Scientist: An arginine sits among acidic and nonpolar neighbours on a helical face of our target, a DUF1542 domain-containing protein from Fructobacillus fructosus. The target sequence is MDADHKPGTSTDGQKTTQKGNVDAEAKKVSDAIKADTTLTTDEKNAQLAKVEADRIKANQNIDNAADADAINAAEANGKVAIDADHVPGTPTDDYKKTKRVTSMMRPRRCRTPLRRTIR

Our 68-residue minibinder starts as SSDSIKSAISVIINILKAVGKMIIDEIKKNLASGGSNSEALLKKISKIIKEAVKAIEKVLKEFAEDNS

The predicted pose of the binder on its target:
């Protein structure tokens, strides 16, 4: 089917389909977060909530889109935002330090500012 | 378990915080464009809330499945 690129050519069908695509991407990323053993429970919970927030935002942007190009952009931008919500933990310095409480405390991890180095 | 409940509640609270920000942002956009179309604003807010309820139901459903 040819997609019209002009304003006012958006349809309920296209919006429904592309919200489904956003929902599927959110599910995929949420499952990856849940399975990520480099994340703490608190990090997983924060990232899972962000995925849902970004899914809601993307679906809102799709609903508000005026034409097919805007729907496509809203889906693409939404999936980029959702994909960015899964931030793997840093199993290097931060993970080792957290797992070994008795080791020397080190500067912040990559998810915390590194400017506060202890040197 | 109690850790599962705490996790579900934490996710729901963070969803609600993000939804609040989305609603505030829609209000700001309405004001920036003149603030005259409150019916359209209310429809947008209603859709945000509906999606938030759907997200919270999903979290609760997943919690129930994990504890069954």

Colleague: Every structure and binding outcome here comes from computation, not experiment. That arginine is the target's R55. The binder's first helix lies along target N45 to K57, and its second crosses E52, R55, I56 and Q60. Each step edits the working design, the best so far.

Scientist: M22Y/K44D: good idea or bad?

Colleague: Bad; predicted binding drops. In helix 1, methionine lies against target A53, I56 and K57, whereas tyrosine keeps only K57, perhaps too rigid for that patch. In helix 2, D44 trades target N64 for a hydrogen bond to Q60.

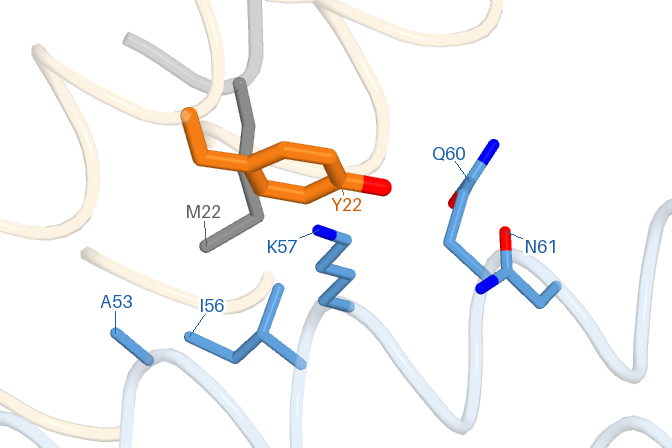
M22Y near target A53, I56 and K57, with the old side chain gray, the new orange and target residues blue. Each close-up shows one of several predicted models, with close polar atoms joined by dashes; a bond that most other predictions lack is treated as absent in the text.

Scientist: How does K58F/E62D affect affinity?

Colleague: Predicted affinity increases greatly, so this becomes the working design. On helix 2, position 58 swaps a salt bridge with target E52 for packing against R55. D62 pairs with target K27 and still touches K34, despite the like-charged D31 nearby. Either edit could be responsible.

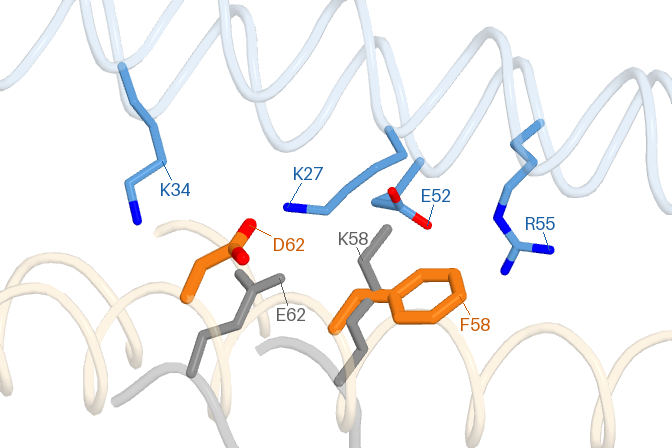
K58F/E62D with target K27, K34, E52 and R55.

Scientist: Is M22Q/D66R an upgrade?

Colleague: No, a large predicted downgrade. Glutamine hydrogen-bonds to the target's A53 backbone but loses I56, suggesting that nonpolar cover matters here. Loop position 66 loses its faint touch on target K34, and binder D62 stops packing there too.

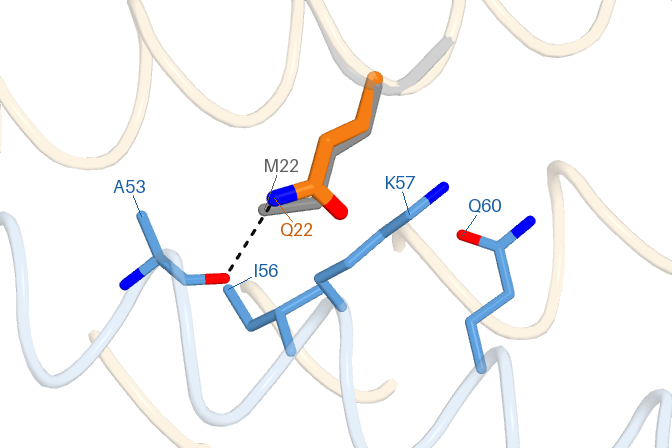
M22Q near target A53, I56 and K57, with the old binder laid onto the new pose.

Scientist: Does K47N/A55S bind more tightly or more loosely?

Colleague: More tightly, by prediction, and both edits carry forward. Serine keeps alanine's packing against target E52 and adds hydrogen bonds to E52 and R55, a plausible source of the gain. Position 47, also on helix 2, withdraws to a light touch on target D63.

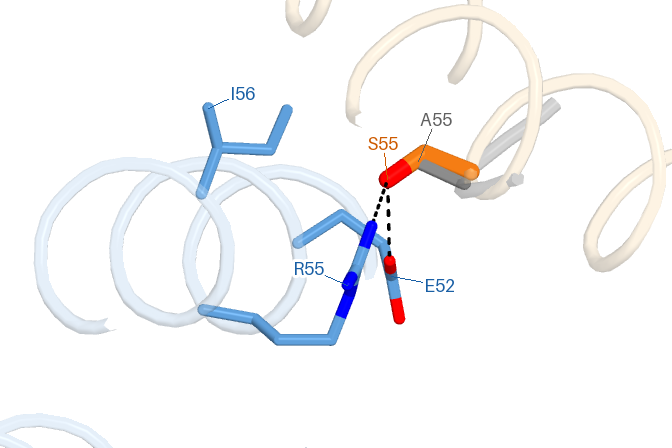
A55S with target E52, R55 and I56.

Scientist: Is S33A/K44N a good idea?

Colleague: Neither good nor bad; predicted binding holds steady. Position 33 has no lasting target contact either way, and asparagine, like lysine, only grazes the target around N64.

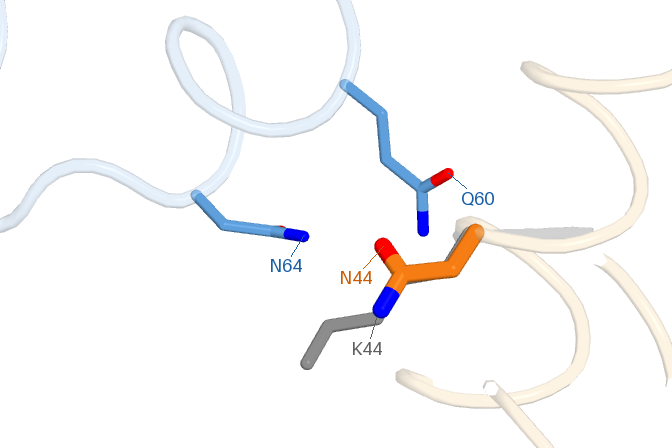
K44N near target Q60 and N64.

Scientist: Evaluate N47S/E51Y.

Colleague: Computed affinity decreases sharply. Tyrosine keeps glutamate's packing on target I56 and N59 but loses the R55 salt bridge, hydrogen-bonding to K19 and D63 instead. The pose shifts, perhaps to accommodate the ring. S47 stays marginal.

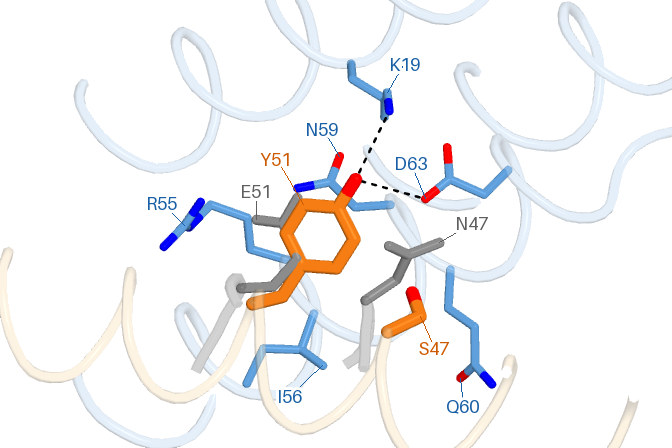
N47S/E51Y with target K19, R55, I56, N59 and D63.

Scientist: Does V11I/K44N improve on the working design?

Colleague: No, the prediction is a sideways move. In helix 1, isoleucine covers target N45, L48 and A49 just as valine does. N44 gains a backbone hydrogen bond with target Q60, to no evident benefit.

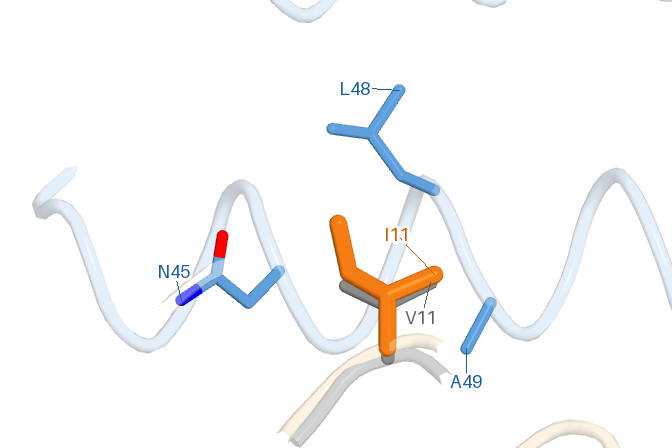
V11I with target N45, L48 and A49.

Scientist: Tighter or looser with K54E/S55H?

Colleague: Far looser, by prediction, with no reliable pose. Binder K54 normally pairs with target D23, which glutamate would repel, and histidine may crowd the serine's place between target E52 and R55.

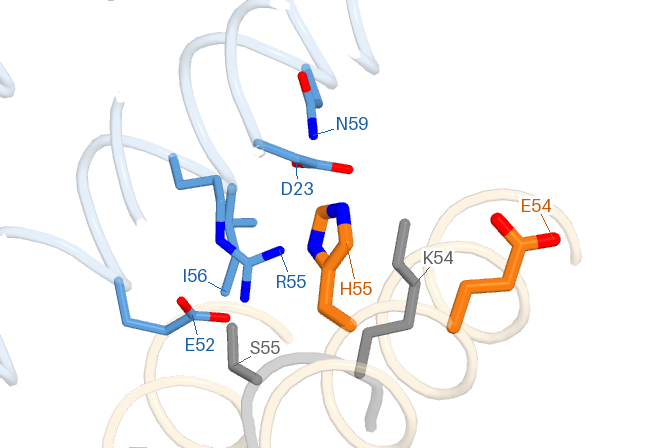
K54E/S55H with target D23, E52 and R55.

Scientist: V11L/I15M: good or bad for binding?

Colleague: Bad; modelled binding drops steeply. Both keep their partners, target N45, L48 and A49 for position 11, and A49 and E52 for 15. Yet binder K54 loses its bridge to target D23. Replacing beta-branched side chains may alter how the helices sit, though the local contacts don't explain the drop.

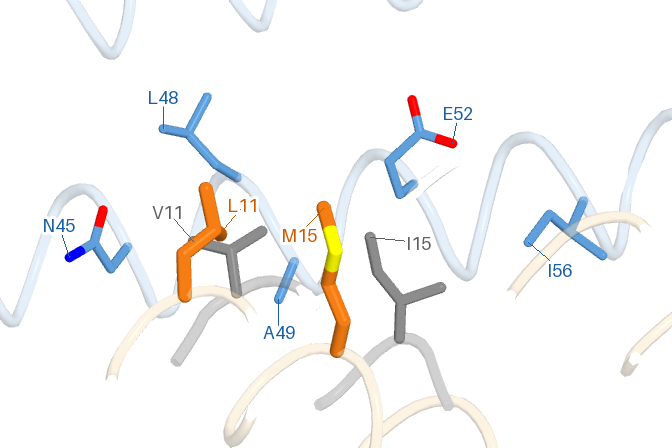
V11L/I15M with target N45, L48, A49 and E52.

Scientist: What is the effect of K44A/E51Q?

Colleague: Predicted affinity decreases. Glutamine hydrogen-bonds to target R55 and N59 and keeps its packing, but has no charge to complement the arginine, which may matter. A44 gives up only a faint contact with target N64.

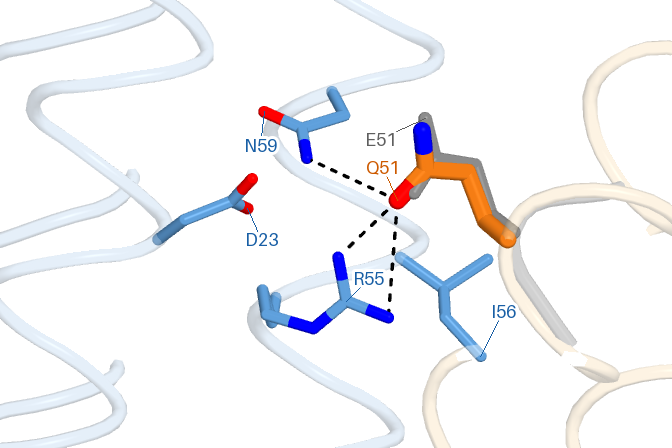
E51Q with target R55, I56 and N59.

Scientist: Is E51D/F58M an upgrade?

Colleague: No, a sideways move in the predictions. Aspartate keeps the charge and the contact with target I56, but loses N59 and the R55 salt bridge, so that bridge seems dispensable. Methionine may compensate by packing against target E52, which F58 only brushes in the working design.

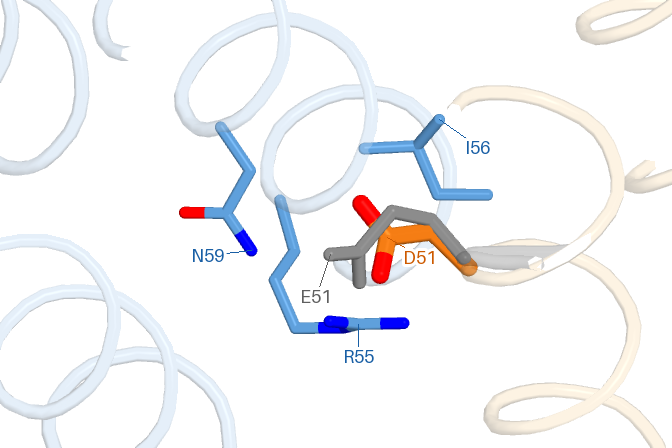
E51D with target R55, I56 and N59.

Scientist: Does E51A/S55G tighten or loosen binding?

Colleague: It is expected to loosen it. Alanine still touches target I56 but loses N59 and the charge pairing with R55. Glycine forfeits serine's hydrogen bonds to target E52 and R55, and may destabilize the helix.

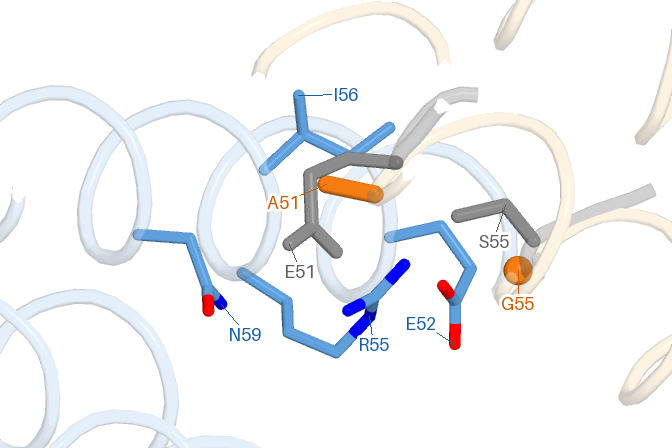
E51A/S55G with target E52, R55, I56 and N59.

Scientist: Good idea or bad, S7L/I48S?

Colleague: Bad; predicted binding plunges, and no convincing pose emerges. Leucine cannot make serine's hydrogen bond from helix 1 to target N45, while S48 removes helix 2 bulk that rests on target Q60. Either loss could matter.

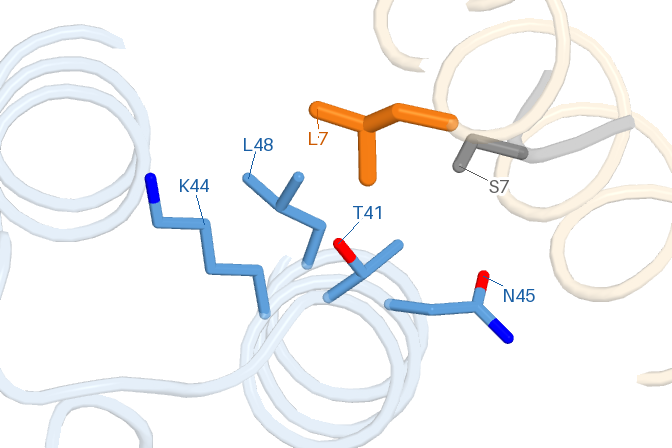
S7L near target T41, N45 and L48.

Scientist: Assess V19F/S55D.

Colleague: Predicted affinity falls heavily, and the binder's placement is uncertain. On helix 1, V19 only skims target I56, and a ring may not fit there. Aspartate would put a negative charge beside target E52, possibly outweighing any attraction to R55.

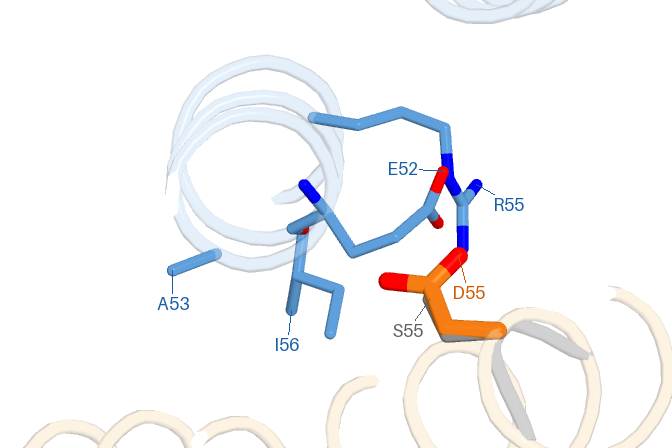
S55D near target E52 and R55, with the variant laid onto the earlier design's pose.

Scientist: Would I48Y/E51T be an upgrade?

Colleague: No, a severe predicted downgrade, without a trustworthy pose. Tyrosine may be too large for isoleucine's place against target Q60, and threonine lacks glutamate's charge and reach toward target R55.

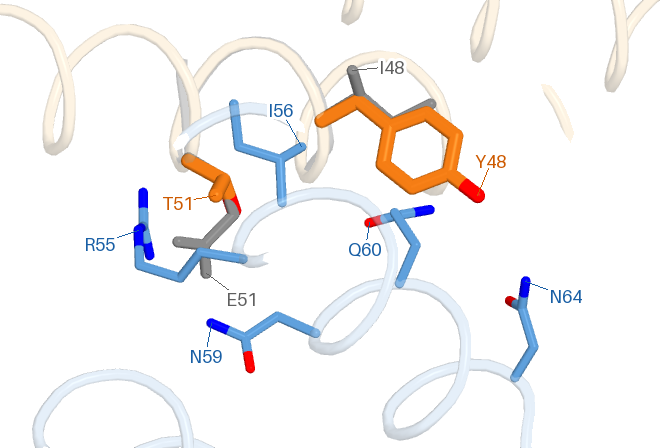
I48Y/E51T near target R55, N59 and Q60, with the variant laid onto the earlier design's pose.

Scientist: Is E51Q/S55Y tighter or looser?

Colleague: Much looser in the model, which finds no settled pose. E51Q still docks when paired with K44A, so suspicion falls on tyrosine, probably too bulky for the serine's space beside target E52 and R55.

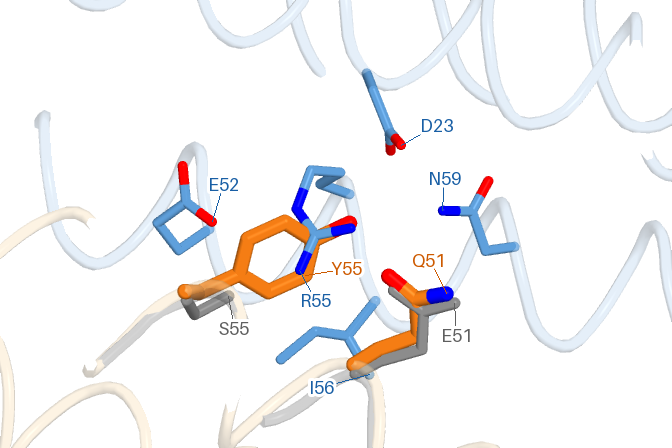
E51Q/S55Y near target E52, R55 and I56, with the variant laid onto the earlier design's pose.

Scientist: Is V11D/M22Q good or bad?

Colleague: Bad; predicted binding collapses, leaving no dependable pose. Both nonpolar contacts turn polar. Aspartate would press a charge against target L48 and A49, likely a costly burial, while glutamine replaces the methionine covering target I56.

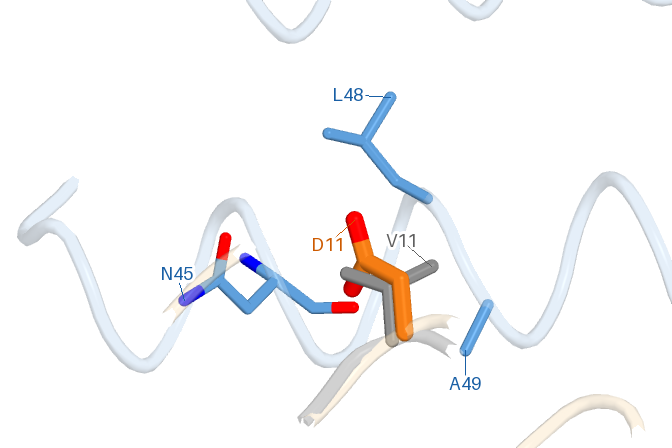
V11D near target N45, L48 and A49, with the variant laid onto the earlier design's pose.

Scientist: What does K54I/S55A do to affinity?

Colleague: It decreases greatly, by prediction. Isoleucine loses the salt bridge to target D23, and alanine touches target E52 without serine's hydrogen bonds. An earlier working design also has alanine there and trails by less, which suggests that losing the lysine contributes.

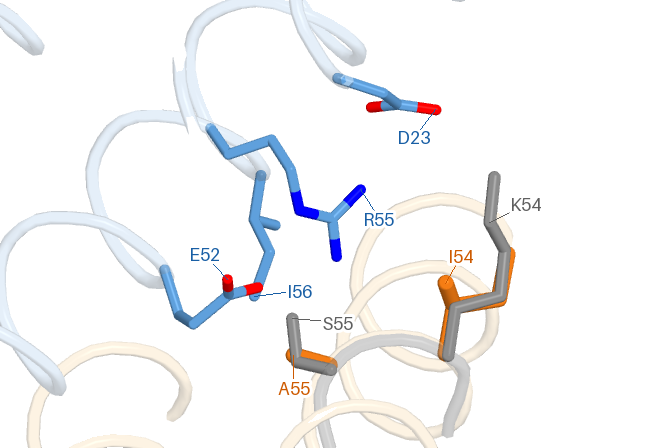
K54I/S55A with target D23, E52 and R55.

Scientist: Is S7N/A18G an improvement?

Colleague: No, a large predicted downgrade. Asparagine keeps the hydrogen bond to target N45 and adds packing, while glycine loses only a slight touch on target A53. The contacts don't explain it, though glycine might weaken helix 1.

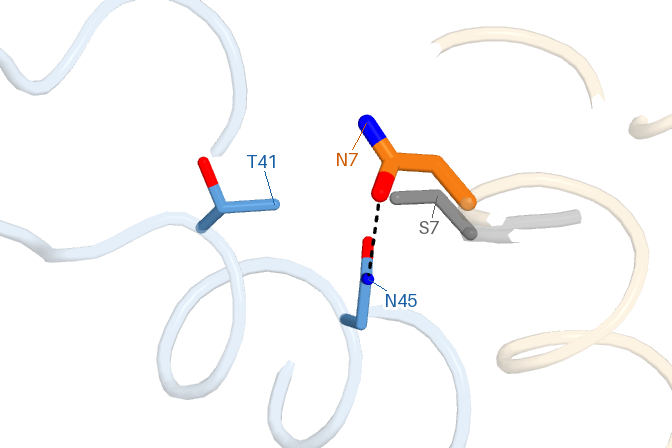
S7N with target T41 and N45.

Scientist: Which design comes out best overall?

Colleague: The one carrying K47N/A55S/K58F/E62D, predicted to bind far better than the start, with a confidently modelled interface. Its sequence is SSDSIKSAISVIINILKAVGKMIIDEIKKNLASGGSNSEALLKKISNIIKEAVKSIEFVLKDFAEDNS

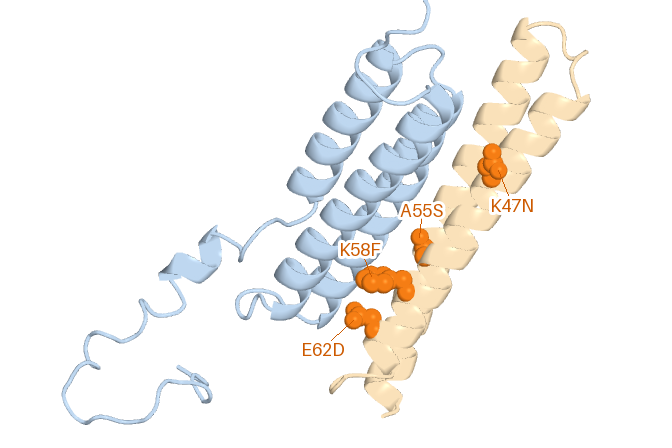
The whole final complex, with the target pale blue, the binder pale orange and side chains that differ from the start as orange spheres.

Scientist: So what does this target want?

Colleague: The edits come in pairs, so individual roles are inferred. On helix 1, the predictions favor nonpolar side chains: valine or isoleucine at 11 against target L48 and A49, isoleucine at 15 beside A49 and E52, and methionine at 22 over A53, I56 and K57. S7 adds a hydrogen bond to target N45.

On helix 2, they favor isoleucine at 48 against target Q60, an acid at 51 near target R55, lysine at 54 for target D23, and a small hydroxyl at 55 bridging target E52 and R55. Phenylalanine or methionine at 58 accompanies aspartate at 62, which meets target K34. Positions 33 and 44 appear tolerant.

They disfavor rings or an acid at binder position 55, uncharged replacements at 51 or 54, polar replacements at 11, 22 or 48, and glycine within the contacting helices.